# Reshaping a nanobody interface with an ArsR family regulator

The target is an ArsR family transcriptional regulator from Thermoprotei, possibly a single domain of it: MTSNIKKDFIERVLSSPGRYRVLKYLLINGGGNINKISRELDLSYSLVKKYLEEMISVGIVEEIRLGRTRYFTPVWTDPRLRILKELIDSEREE

The starting binder is a nanobody (VHH): QVQLQESGGGLVQAGGSLRVSCAASGRTSSISLMAWFRQAPGKEREFLAAMNWVGNPHYGDSVRGRFTISRDYAKNSVDLQLDGLRPEDTAVYYCAAIVSSRTRRYGIADAYWGQGTQVTVSS

Predicted complex (target, then binder):
Amino acid sequence: MTSNIKKDFIERVLSSPGRYRVLKYLLINGGGNINKISRELDLSYSLVKKYLEEMISVGIVEEIRLGRTRYFTPVWTDPRLRILKELIDSEREE
Amino acid sequence: QVQLQESGGGLVQAGGSLRVSCAASGRTSSISLMAWFRQAPGKEREFLAAMNWVGNPHYGDSVRGRFTISRDYAKNSVDLQLDGLRPEDTAVYYCAAIVSSRTRRYGIADAYWGQGTQVTVSS
Repeated sequence: MTSNIKKDFIERVLSSPGRYRVLKYLLINGGGNINKISRELDLSYSLVKKYLEEMISVGIVEEIRLGRTRYFTPVWTDPRLRILKELIDSEREE
Repeated sequence: QVQLQESGGGLVQAGGSLRVSCAASGRTSSISLMAWFRQAPGKEREFLAAMNWVGNPHYGDSVRGRFTISRDYAKNSVDLQLDGLRPEDTAVYYCAAIVSSRTRRYGIADAYWGQGTQVTVSS
């Protein structure tokens, strides 16, 4: 049960509009902070934080402290994220 | 391993401009952010600006509007244009390469750092 949740997380993100929008934002912009993501996606701060924490726990997002700012970035060494970025980029070029 | 080389520092009059550059070599494909910091004597190291993998900048509050970070893909460098310089901008300017960490949460202590380049602004 727990391993199925871990194995299926990318599928769950792709089928969750809110989670997908946050991950897509990170992939397009290269990262961001919670306040900017919340404003640009019109999602509450707490919901964005929840989604980012989920993505950190499964290893597709990292948090970097830049002075006072909590900065969140995709784990670019994950080949699934690179593939997803390429798909997103190809769709936007059309 | 990442090696960083800063350049472009020097002495400049108040109101003047300088461009500092940071060239990265080694395992640069794993760099998540390239960032500029500065440190004046007796003060804490201060975040100035960062450039992420896709080329989007992020600026610290204290230098918003005066400093511009950019990437030069031909030189494989990240540059910081320093405009409207004041004597209080006098500091050593440091480049940092922040790479992915096994801990999922990390900060500038986990970065590769250059040796720094001195910027001195005279009145």

Residues are numbered sequentially along each chain, not by an antibody scheme. All structures and binding changes here are computed, and none is measured.

The site centers on a target strand running through Glu62, Glu63, Ile64, Arg65 and Leu66. The binder's CDR3 loop pairs with this strand through backbone hydrogen bonds, while binder Leu33 rests on a hydrophobic patch of target Ile64, Leu66 and Tyr71. CDR2 meets target Asn29, Gly30 and Trp76. Each mutant is built on, and compared with, the best design so far, called the incumbent.

## Asn52 in CDR2 and Ser100 in CDR3

N52Y/I98L is predicted to impair binding severely. In the incumbent, binder Asn52 hydrogen-bonds to target Tyr71 and the target Asn29 backbone, and binder Ile98 lies against target Ile64. The mutant cannot be placed reliably. Tyrosine may be unable to reproduce the small amide's bonds, although Leu98 could also contribute.

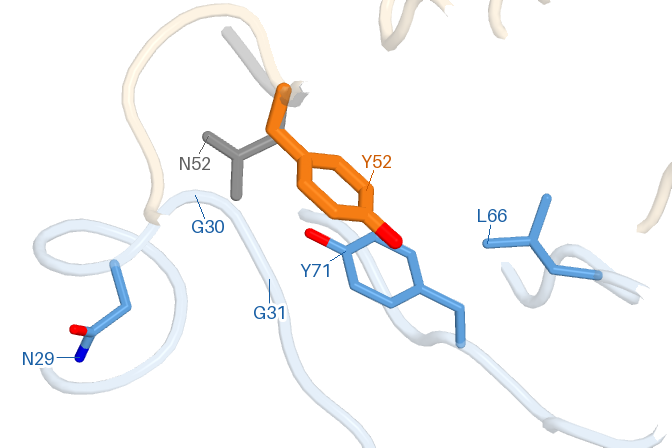
N52Y, laid onto the incumbent's pose near target Asn29, Gly30 and Tyr71, with the old side chain gray, the new one orange and target residues blue. Here and below, any dashes link polar atoms that lie close in one sampled model; the text goes by what most predictions agree on, which may be fewer bonds.

S32N/N52D is computed to be unfavorable. Binder Ser32 only grazes target Ile64, and the mutant's position is uncertain. Aspartate keeps the shape of Asn52 but trades a hydrogen-bond donor for a negative charge, which would plausibly suit the target backbone poorly.

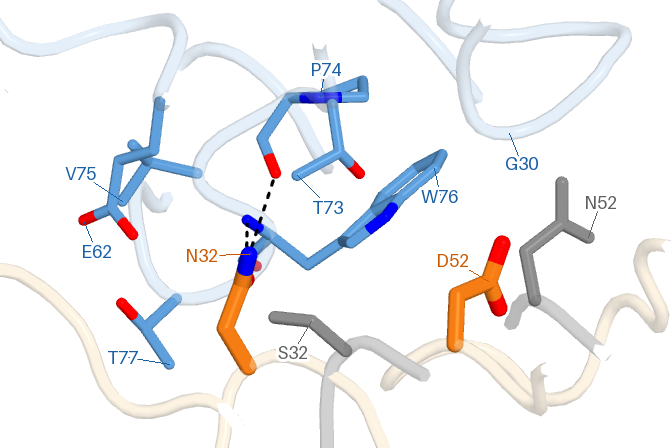
S32N/N52D, with target Gly30, Glu62 and Trp76.

With S100G/R104G, predicted binding is essentially unchanged. The binder loses the hydrogen bond from Ser100 to target Glu62, along with Arg104's packing on target Gly59 and its backbone bond to target Glu63. A new bond from the binder's Ser101 backbone to target Glu62 may compensate. The incumbent stays.

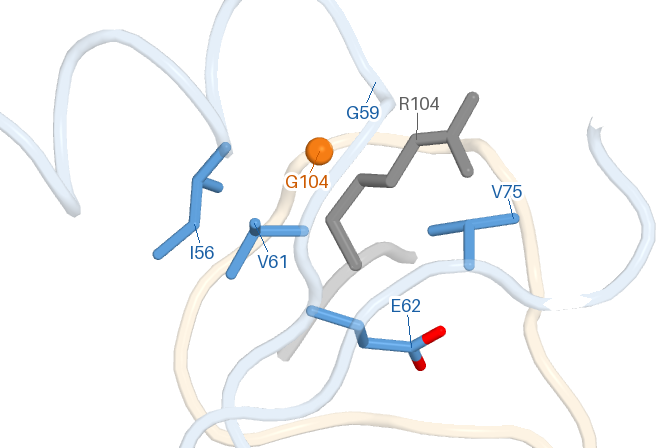
R104G, with target Ile56, Gly59 and Glu62.

S100R/G107Q reduces predicted binding. Arginine could in principle replace serine's bond to target Glu62 with a salt bridge, and binder Gly107 only brushes target Arg65. No dependable pose emerges, so contacts cannot explain the loss.

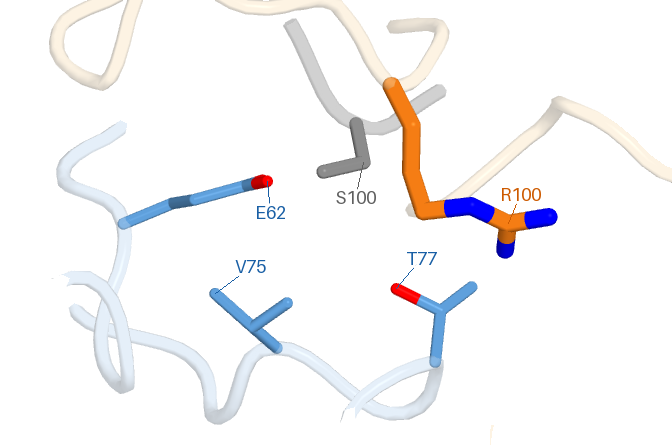
S100R, with target Glu62, Val75 and Thr77.

N52G/S100N is computed to be unfavorable. The binding geometry is again unresolved, but glycine has no side chain to bond to target Asn29 or Tyr71. Every mutant replacing binder Asn52 has fared worse, suggesting that its amide matters, though each carries a second replacement.

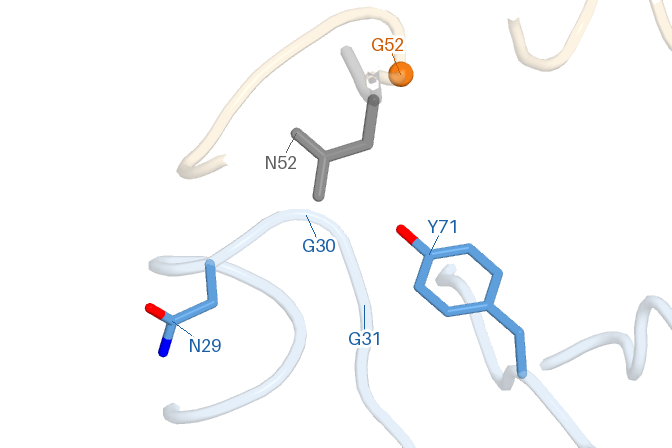
N52G, with target Asn29, Gly30 and Tyr71.

## The rim and the Leu66 patch

S30G/I108Q is predicted to improve binding and becomes the incumbent. Binder Gly30 now skims target Thr77, whereas serine had no stable contact, and Gln108 gives up isoleucine's light touch on target Arg65. The pose shifts: the binder's Ser29 backbone bonds to target Arg82 and its Phe47 reaches target Gly67, while its Arg105 loses a salt bridge to target Glu53. The benefit may come from this repositioning.

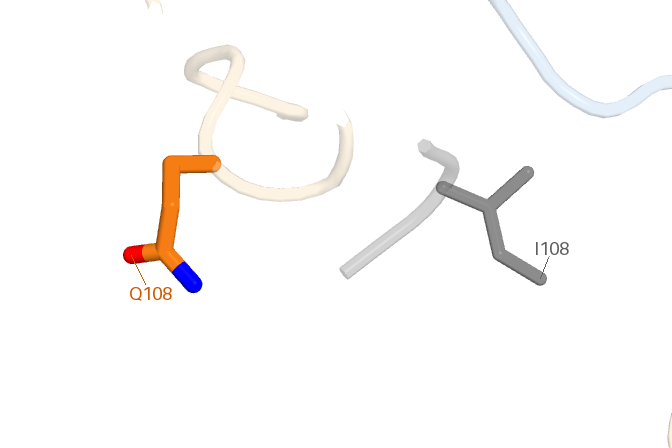
I108Q, with the old binder laid onto the new pose and no target residue close enough to draw.

H58F/G107T is computed to be favorable and is carried forward. Binder His58 packs against target Leu66 and Tyr71, and phenylalanine extends that contact to target Thr69. Its less polar ring probably suits this hydrophobic surface. However, binder Thr107 now grazes target Arg65, and CDR3 recovers its backbone bond from Arg104 to target Glu63 and its salt bridge to target Glu53, so either replacement could be responsible.

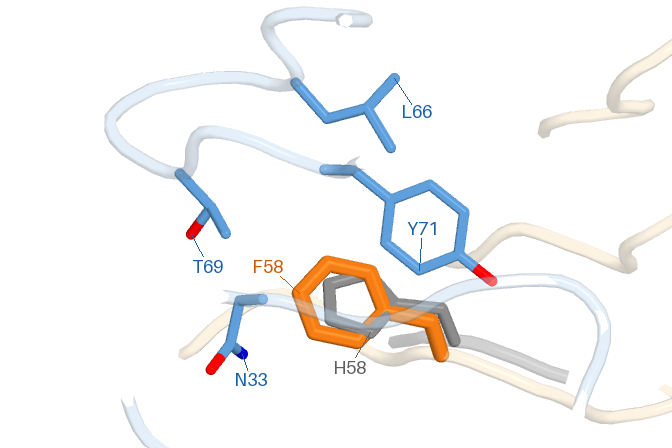
H58F, with target Leu66, Thr69 and Tyr71.

## CDR2 and the edge of the target strand

V54S/R104N greatly reduces predicted binding. Binder Val54 nestles against target Asn29, Gly30 and Trp76, whereas serine keeps only a faint touch on the tryptophan. Binder Asn104 retains the backbone bond but sheds arginine's packing. Binder Asn52 also loses its hydrogen bonds. Since glycine was tolerated at 104 earlier, disruption of CDR2 seems the likelier cause.

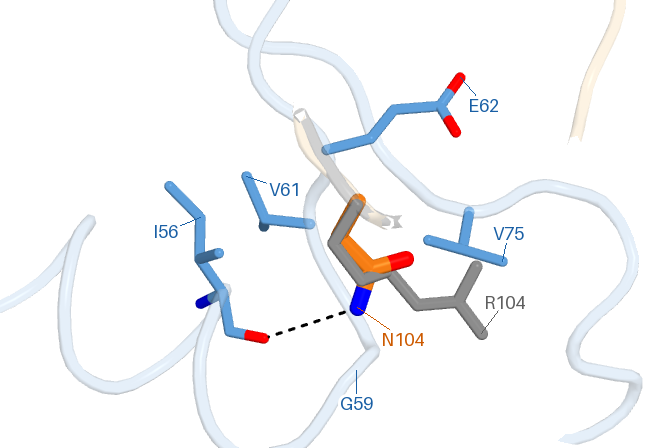
R104N, with target Gly59, Glu62 and Val75.

N56Q/R104T is predicted to impair binding. Binder Gln56 still bonds to target Asn29, but no longer to its backbone. Binder Thr104 keeps its backbone bond but loses arginine's reach to target Gly59 and Val75, and binder Val54 leaves target Trp76. These losses may add up.

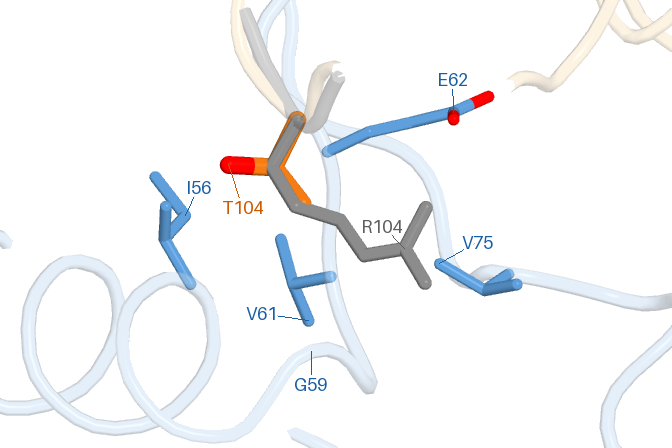
R104T, with target Gly59, Glu62 and Val75.

G30S/F58H, which restores two starting residues, is computed to be unfavorable. Binder Ser30 loses the faint contact with target Thr77, and His58 holds target Tyr71 but releases Leu66 and Thr69. This supports keeping binder Gly30 and Phe58, without separating their effects.

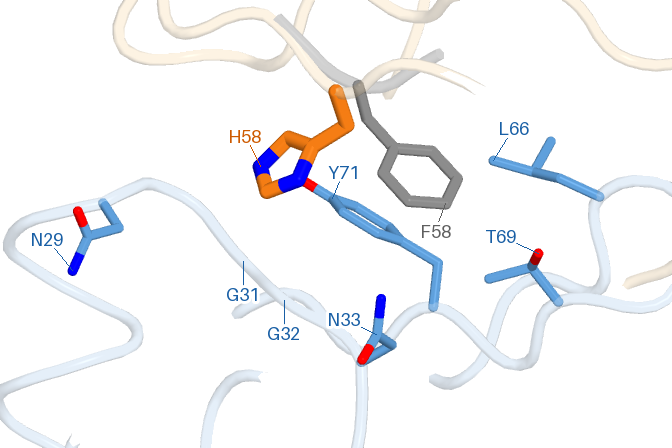
F58H, with target Leu66, Thr69 and Tyr71.

For N56R/Y106R, predicted binding is about the same, and the incumbent stays. Binder Arg106 exchanges tyrosine's packing on target Glu62 and Ile64 for a salt bridge to that glutamate, keeping the backbone bonds to target Glu63 and Arg65. The charge pair may offset the lost packing. Binder Arg56 contacts target Asn29 much as glutamine did, so losing that backbone bond need not be costly.

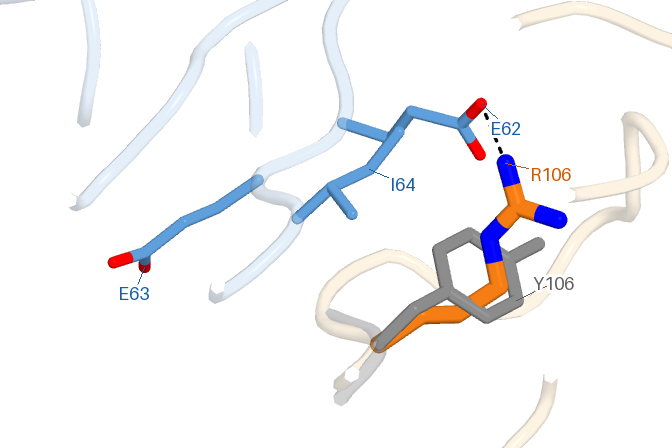
Y106R, with target Glu62, Glu63 and Ile64.

S100N/Y106Q is computed to be neutral and is not retained. Binder Asn100 preserves the bond to target Glu62 and adds contacts with target Val75 and the Trp76 backbone. Binder Gln106 swaps aromatic packing for a hydrogen bond to target Glu62. Its backbone pairing survives, which may explain why this position accepts such different side chains.

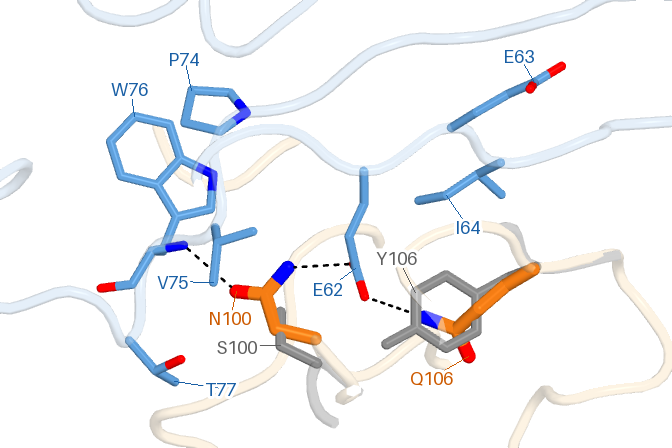
S100N/Y106Q, with target Glu62, Ile64, Val75 and Trp76.

## Around target Ile64 and Trp76

M34E/I98Y improves predicted binding and becomes the incumbent. Where binder Ile98 reached only target Ile64, the larger tyrosine also covers Leu66. Binder Trp53 gains packing on target Gly30 and Pro74, plus a bond to that glycine's backbone. Neither methionine nor glutamate at binder position 34 makes lasting target contact. Wider hydrophobic coverage is a reasonable explanation, though Glu34 could act indirectly.

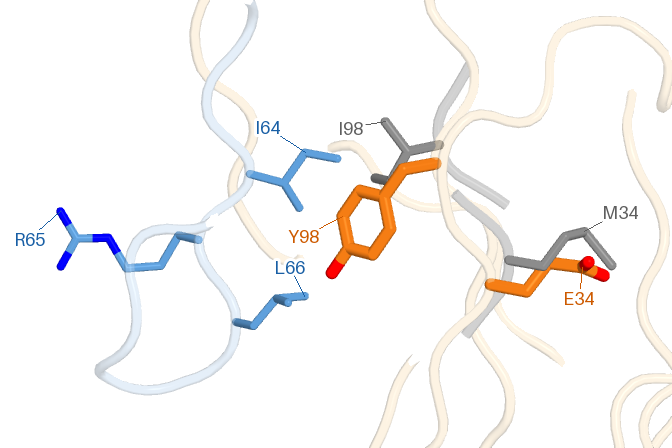
M34E/I98Y, with target Ile64, Arg65 and Leu66.

P57T/S100P is computed to be strongly unfavorable. Binder position 57 has no stable target contact before or after, while Pro100 loses serine's bond to target Glu62. Binder Asn52 and Trp53 also lose part of their hold around target Gly30. Removing one proline and adding another may alter the shape of both loops.

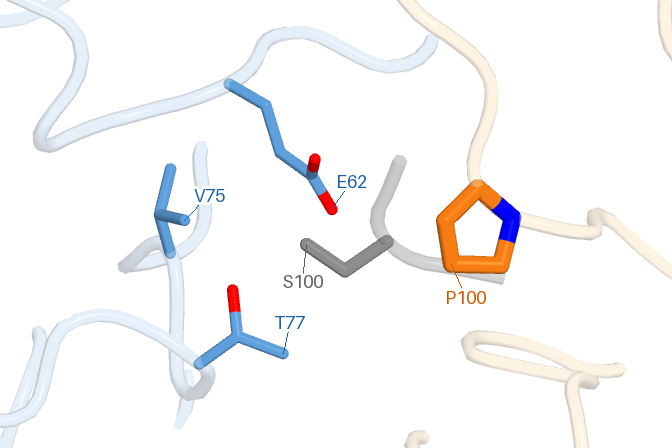
S100P in the P57T/S100P mutant, with target Glu62, Val75 and Thr77.

With N56G/S100P, predicted binding is reduced. The replaced residues' hydrogen bonds to target Asn29 and Glu62 fade to glancing contacts, and binder Trp53 withdraws from target Gly30 and Pro74. Because glycine at 100 was tolerated earlier, proline's backbone constraint may matter more than the missing hydroxyl.

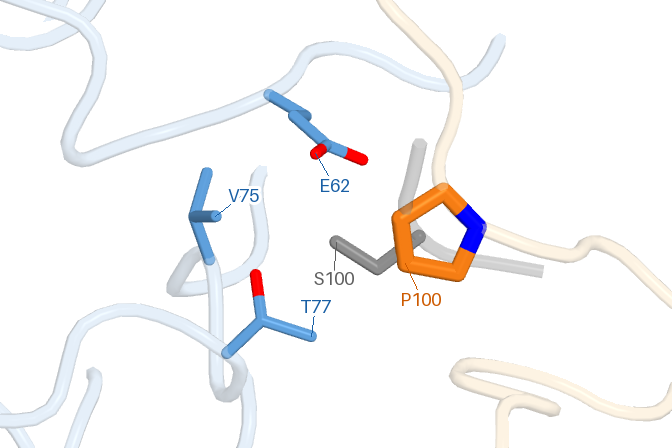
S100P in the N56G/S100P mutant, with target Glu62, Val75 and Thr77.

S29F/D110E leaves predicted binding about unchanged and is set aside. Unlike serine, binder Phe29 rests on target Thr77 and Arg82, while position 110 remains without steady contact. The pose shifts, returning binder Val54 to target Trp76 but taking binder Trp53 off target Gly30 and Pro74. Gains and losses appear to cancel.

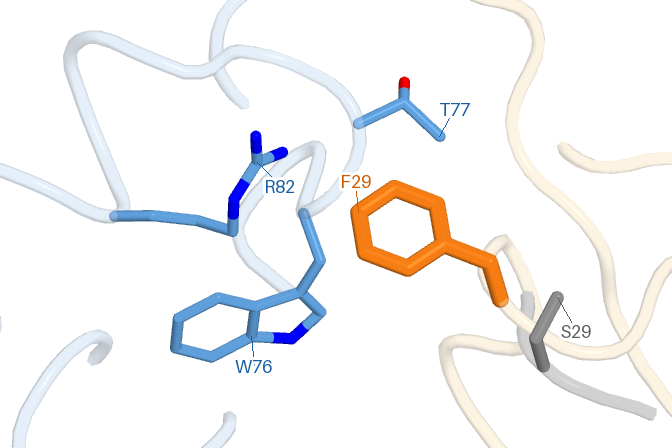
S29F, with target Trp76, Thr77 and Arg82.

## The whole interface

The best design combines S30G/M34E/H58F/I98Y/G107T/I108Q. Its interface is confidently modelled, and its predicted binding is greatly improved over the start.

Its sequence is: QVQLQESGGGLVQAGGSLRVSCAASGRTSGISLEAWFRQAPGKEREFLAAMNWVGNPFYGDSVRGRFTISRDYAKNSVDLQLDGLRPEDTAVYYCAAYVSSRTRRYTQADAYWGQGTQVTVSS

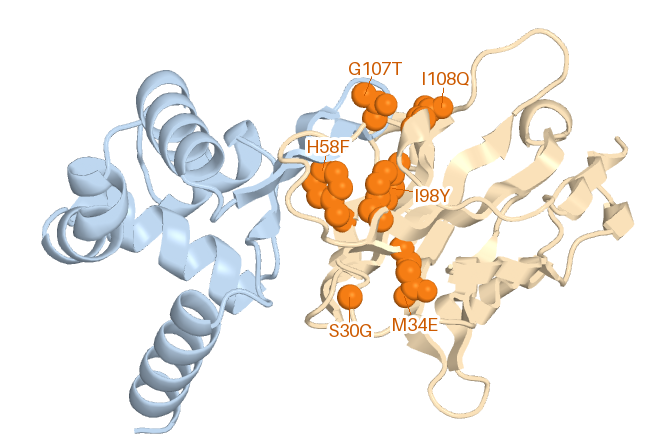
The final complex, with the target pale blue, the binder pale orange and side chains that differ from the start as orange spheres.

The predictions favor broad hydrophobic cover over target Ile64, Leu66 and Tyr71, supplied by binder Leu33 and the aromatic Phe47, Phe58 and Tyr98. Around target Asn29, Gly30 and Trp76, they favor a small amide at binder position 52, followed by the packing side chains of Trp53 and Val54.

Along the target strand, the models favor keeping CDR3's backbone pairing, with binder Arg105 facing the acidic target Glu53 and Glu63. Binder position 106 accepts tyrosine, arginine or glutamine, and position 100 accepts serine, glycine or asparagine in some combinations. The changes to avoid are replacing Asn52, making position 54 small and polar, and putting proline at 100. Because replacements come in pairs throughout, these preferences for individual positions remain inferences.